Nanobody design against a mycobacterial DUF4333 protein

The surface this nanobody covers includes a helix and a nearby loop, both rich in acidic residues, with aromatic side chains from neighbouring strands. It belongs to a DUF4333 domain-containing protein from Mycobacteriaceae. All structures and binding outcomes here are computed, and none comes from an experiment.

Target: MTISRPVLAALTLTIPVLAGCQFSFSAGGPDYEKLETTMADELNTQYESISQRVSGVRCPRPDETPKTGDSITCVADLDGSDVRVEATFTSDDYDVDFATIDTVYDLGDTADGLADDISAEYGFDVSVECGDGIKIVEVGSTFECEAADRSGDTRPVVVTAGGPEENDRWEVIE

Starting nanobody: QVQLVESGGGLVQVGGSLRLSCVVSGSIFRLGAMGWYRQAPGKRREMVADILRSGRAKYAGSVKGRFTISRDNAKKTSYLQMNNVKPEDTGVYYCRLNRFRSYWGQGTQVTVSS

Backbone model:
């Protein structure tokens, strides 16, 4: 009787999707410039897959120093459009968790993904048109694409925007 | 065409460790939740761990504290670190992607021996 021991993978990789930043301050509250830079870097990592890059992030500077549990809404600039990011202070050392509350769609990629997924669900080929370029949608809001079968029959497709914690969904409207 | 490919399965001794990987290929559209499920012989496929796009994870009670799920969105990969494995962890482990619908890998065998 032979017992084989597989090669141990000793490396634990933890890659959080929810970006949290730790800032240490000696006085004067949060380092908002570092927060803004950290947010921009994280968004640009996420947006590599759609070949997009934010030019910067701007956070408001509240009149009073934030406390644990306080939130601020920062705005990333994506080619002249706003992408909102909610930052929540999680410690008295001004650690921050942040997450987007607007989702960025590449409409070509979206159409391709919908076509694949709808075709798989229905068991026959479907094409999808969503328009061109980028669309920014609040998490939980909807937008519409058009699905067509090979005979040219078309139906609206309603897409519900997912976010950091919710999946994207679709519904073909009859 | 979306494909999910698991790797890292095999034989492991009780109390040992194993790391599973799942790579998503195909469409570049946004990935939703990812997860790991397992099926022992004669049993239904059961959830082991899920991880949201945010990185927030959920675990089955039987693996909580022993297994860790993580994801790398840029590499379109999820990982399941299995520590302190037990005989009841034996089964075929399936990667799951929840985009607009669920997609499944072909599975990788994990066998825990004493």

Residues are numbered sequentially along each chain, not by an antibody scheme. Each variant is compared with the template, the best design so far, which changes only where stated.

1. What does F100R in CDR3 do? The variant scores below the template. Binder Phe100 lies against target Gly113, Leu114, Asp117, Asp168, Arg169 and Trp170, whereas the arginine variant cannot be placed reliably. Despite the nearby acids, this patch probably prefers a hydrophobic ring.

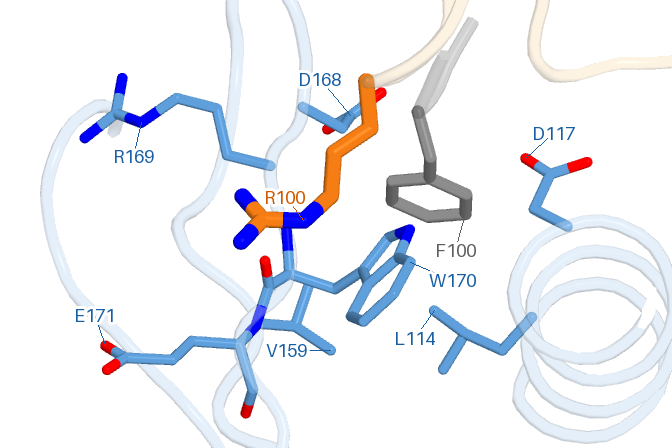
F100R laid onto the template's pose, with the old side chain gray, the new one orange and target residues, including Leu114, Asp117 and Trp170, blue. Throughout, dashed lines are the polar contacts of just the one model drawn; the text goes by what most predictions agree on, which may be fewer bonds.

2. How do S54V in CDR2 and R99H in CDR3 fare together? They come out behind in the prediction. In the template, Ser54 shares a backbone hydrogen bond with target Pro164, and Arg99 forms a salt bridge with target Asp117. The variant's pose is uncertain, and neither substitution can be blamed alone.

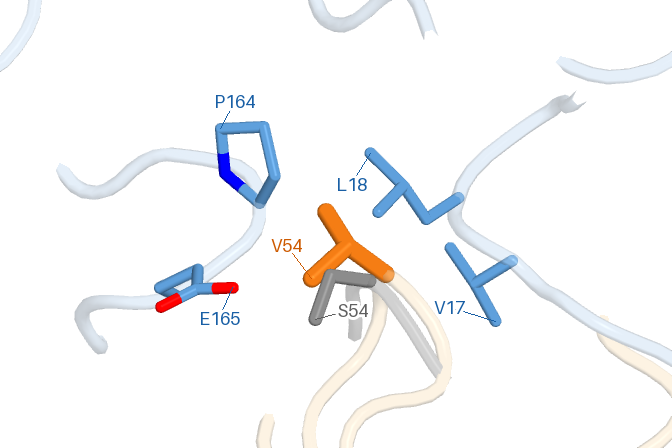
S54V laid onto the template's pose, with target Pro164 and Glu165.

3. What about A33E in CDR1 with Y103H in CDR3? The modelled interaction gets stronger, and both enter the template. Position 33 loses its backbone hydrogen bond to target Asn167, and His103 only grazes target Asp116 and Asp117, where tyrosine hydrogen-bonded to the latter. As the pose shifts, binder Phe29 loses some packing, while binder Arg101 gains a salt bridge to target Asp117. That bridge may contribute, but the credit cannot be divided between the substitutions.

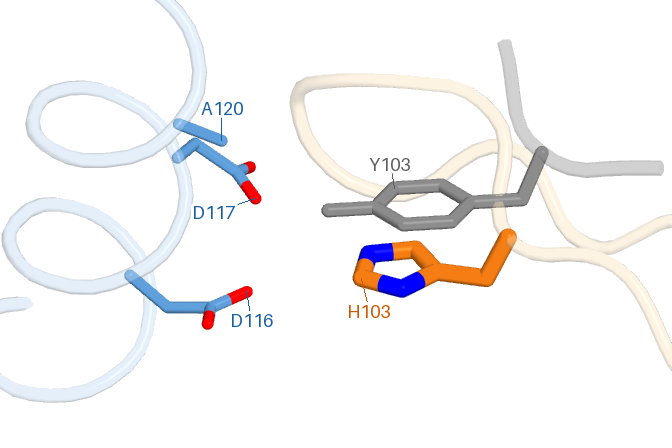
Y103H with target Asp116, Asp117 and Ala120.

4. How does S54N compare? It scores far below the template. Binder Ser54 nestles against target Pro164, backbone bonded to backbone, and asparagine yields no dependable pose. So close an approach may leave little room for a larger side chain.

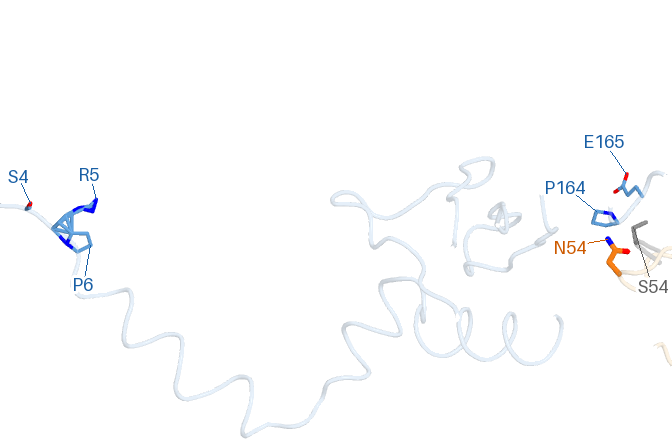
S54N with target residues including Pro164 and Glu165.

5. And S54R, at the same position? This is a much poorer predicted binder. Arginine could in principle pair with target Glu165, but no trustworthy arrangement replaces serine's contact with target Pro164. Size again seems a likely obstacle.

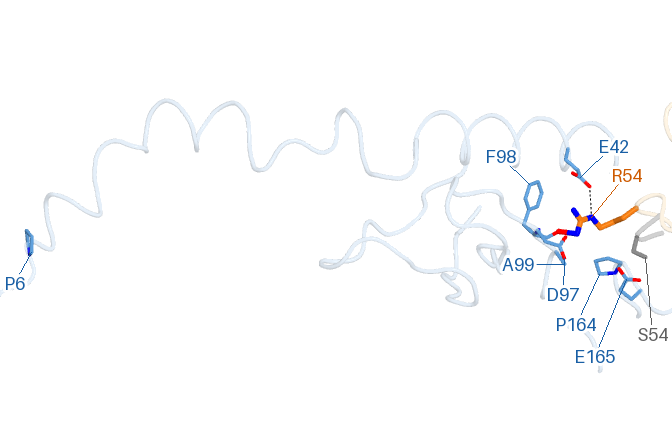
S54R with target residues including Pro164 and Glu165.

6. What follows from F100T in CDR3? The modelled interaction gets much weaker. The template's ring reaches from target Leu114 to Trp170, while the variant has no reliable placement. Threonine is probably too small and polar to cover that patch.

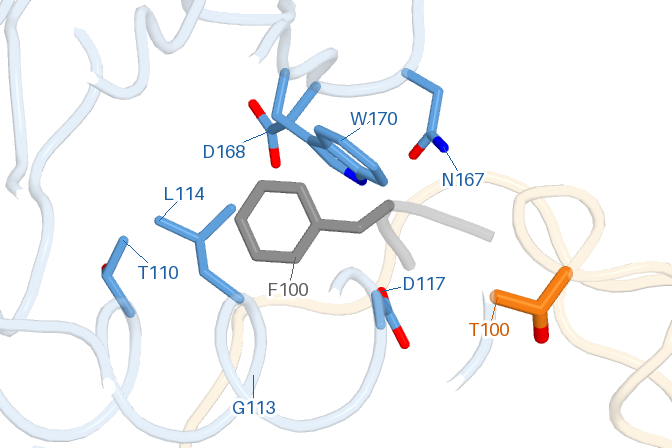
F100T laid onto the template's pose, with target Leu114, Asp168 and Trp170.

7. Does R99N in CDR3 change the prediction? It is expected to hurt greatly. Binder Arg99 now only brushes target Gly113 and Asp117, yet asparagine leaves the pose uncertain. Those light contacts do not explain the drop, though losing a positive charge near an acidic surface might.

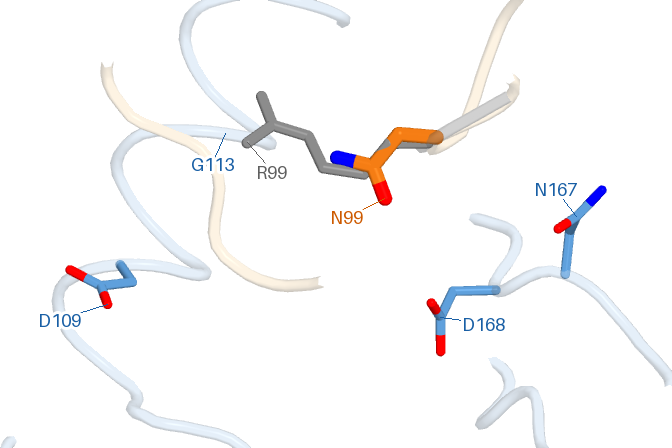
R99N with target Asp109, Gly113 and Asp168.

8. What happens with R30H in CDR1? The variant comes out ahead in the prediction and becomes the template. Arginine rested on target Thr103 and Tyr105 and formed a salt bridge with Asp168; histidine keeps the Tyr105 contact and hydrogen-bonds to Asp168. The pose shifts, and binder Arg99 gains a salt bridge to target Asp109 and a hydrogen bond to its backbone. The shorter side chain may let the loops settle more favourably.

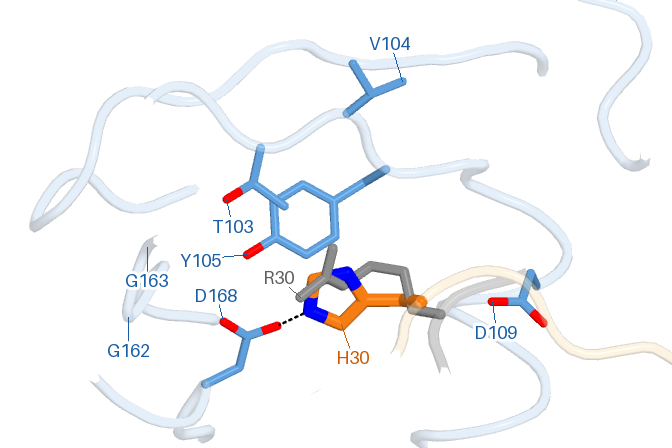
R30H with target Thr103, Tyr105, Asp109 and Asp168.

9. Where does N98I in CDR3 land? It scores above the template and is kept. Both side chains lie against target Asn167, but binder Glu33 now also hydrogen-bonds to that residue. Isoleucine may help organize its surroundings for this bond.

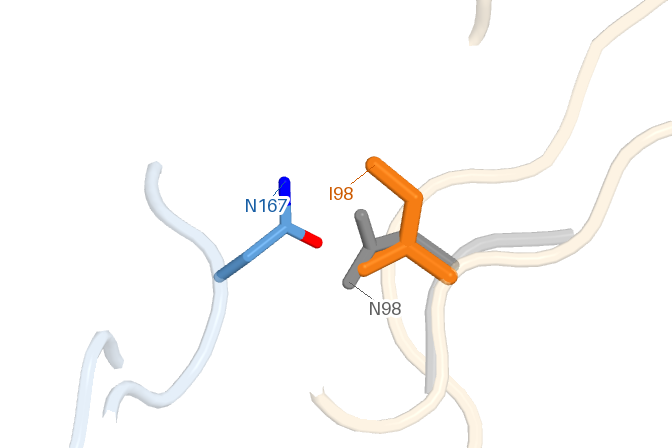
N98I with target Asn167.

10. What is the effect of I28K in CDR1? The variant is a poorer predicted binder. Isoleucine hardly reaches target Asp109, whereas lysine rests on it and makes backbone hydrogen bonds to target Ser49 and Asp109. However, the pose moves and binder His30 loses its own backbone bond to Asp109, which may outweigh the gains.

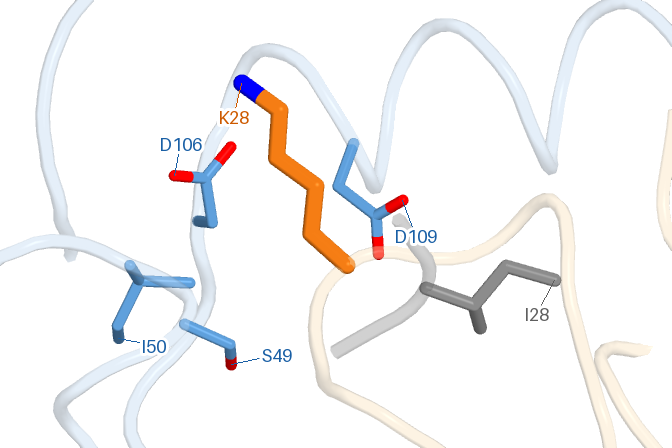
I28K with target Ser49, Ile50 and Asp109.

11. How does R56H in CDR2 fare? It scores about level with the template, so Arg56 stays. A salt bridge with target Glu165 gives way to a hydrogen bond and packing with the same residue, apparently an even trade.

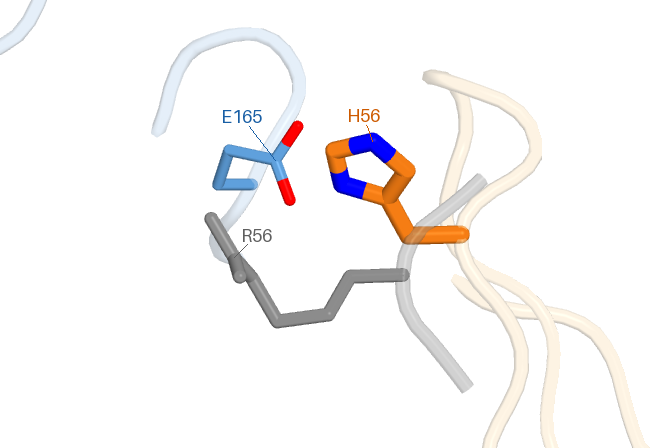
R56H with target Glu165.

12. What if R56K in CDR2 accompanies R99S in CDR3? The pair comes out far behind in the prediction. The template's Arg56 and Arg99 form salt bridges with target Glu165 and Asp109 respectively, and the variant cannot be positioned with confidence. Lysine keeps its charge and R99N was costly alone, so R99S is the likelier cause, although this variant does not isolate it.

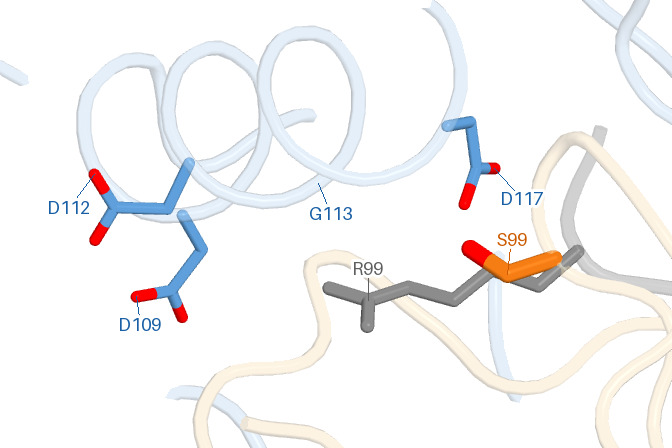
R99S with target Asp109, Gly113 and Asp117.

13. What does F100L in CDR3 bring? The modelled interaction gets far weaker. Leucine still meets target Gly113, Leu114 and Asp168 but misses Asp117 and Trp170. Binder Phe29 and His30 also lose their backbone bonds to target Asp109, with Phe29 moving onto target Val104 and Tyr105. Hydrophobicity alone seems insufficient without the ring's reach and flat shape.

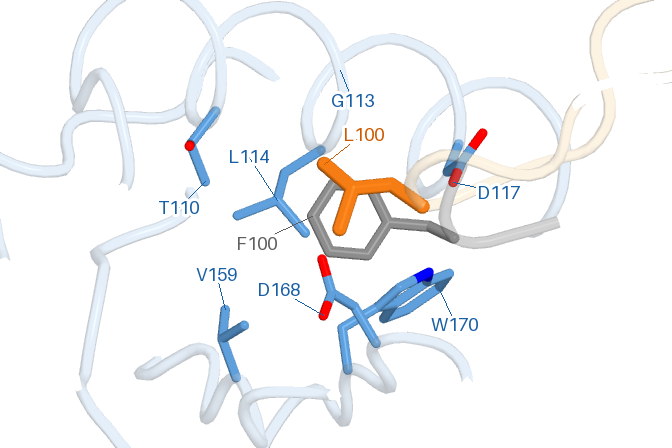
F100L with target Leu114, Asp117, Asp168 and Trp170.

14. How does G32T in CDR1 turn out? It is expected to hurt substantially. Glycine just touches target Asn167, and threonine holds no lasting target contact. In the shifted pose, binder Ile28 meets target Asp109, but binder Phe29 loses its backbone bond there and its packing against target Tyr47 and Ile50. Branching next to the backbone may distort CDR1.

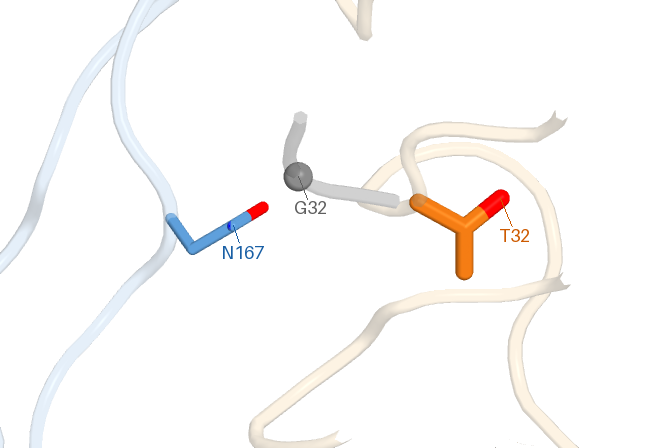
G32T with target Asn167.

15. And G32D, at that same site? This is a better predicted binder and becomes the template. Binder Asp32 rests against target Asn167 and hydrogen-bonds to the backbone of target Asp168. These contacts appear to outweigh both the nearby like charge of Asp168 and the loss of binder Glu33's hydrogen bond to Asn167.

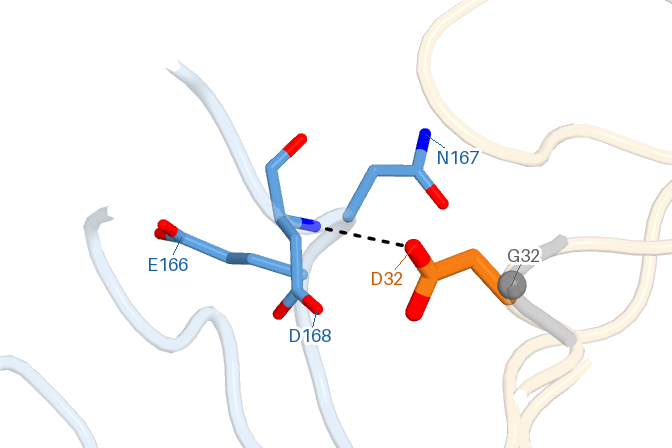
G32D with target Glu166, Asn167 and Asp168.

16. What comes of L52Q in CDR2? It scores below the template. Leucine lies against target Glu165, and glutamine touches both Glu165 and Glu166, so the contacts do not explain the decline. Partly burying an amide without a hydrogen-bond partner may carry a cost.

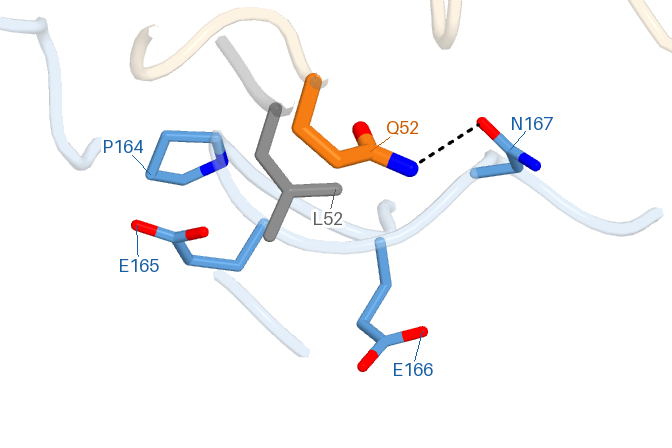
L52Q with target Glu165 and Glu166.

The best design overall is variant 15, carrying R30H, G32D, A33E, N98I and Y103H. It scores far above the starting nanobody, and its interface is predicted with confidence.

Final nanobody: QVQLVESGGGLVQVGGSLRLSCVVSGSIFHLDEMGWYRQAPGKRREMVADILRSGRAKYAGSVKGRFTISRDNAKKTSYLQMNNVKPEDTGVYYCRLIRFRSHWGQGTQVTVSS

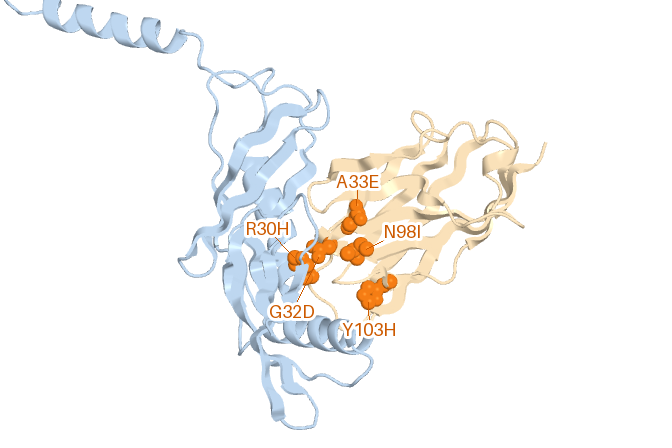
The final complex, with the target pale blue, the binder pale orange and side chains that differ from the start as orange spheres.

What does this target want from a binder? In CDR3, the predictions favor phenylalanine at 100, against target Leu114 and Trp170; arginine, threonine and leucine all fall behind. They also favor isoleucine at 98 and arginine at 99, whose acidic partner varies with the pose and is target Asp168 in the final model. Binder Arg101 adds a salt bridge to target Asp116, though it is never varied.

In CDR2, the predictions favor a small serine at 54 beside target Pro164, and leucine over glutamine at 52. Position 56 can engage target Glu165 with either arginine or histidine.

In CDR1, they favor histidine at 30, against target Tyr105 and Asp168, and aspartate at 32, which can accept a hydrogen bond from the target's backbone. They disfavor substitutions such as I28K and G32T that break the backbone bond from binder His30 or Phe29 to target Asp109. Avoid adding positive charge merely because the surface is acidic: at binder positions 28, 54 and 100, doing so is expected to hurt.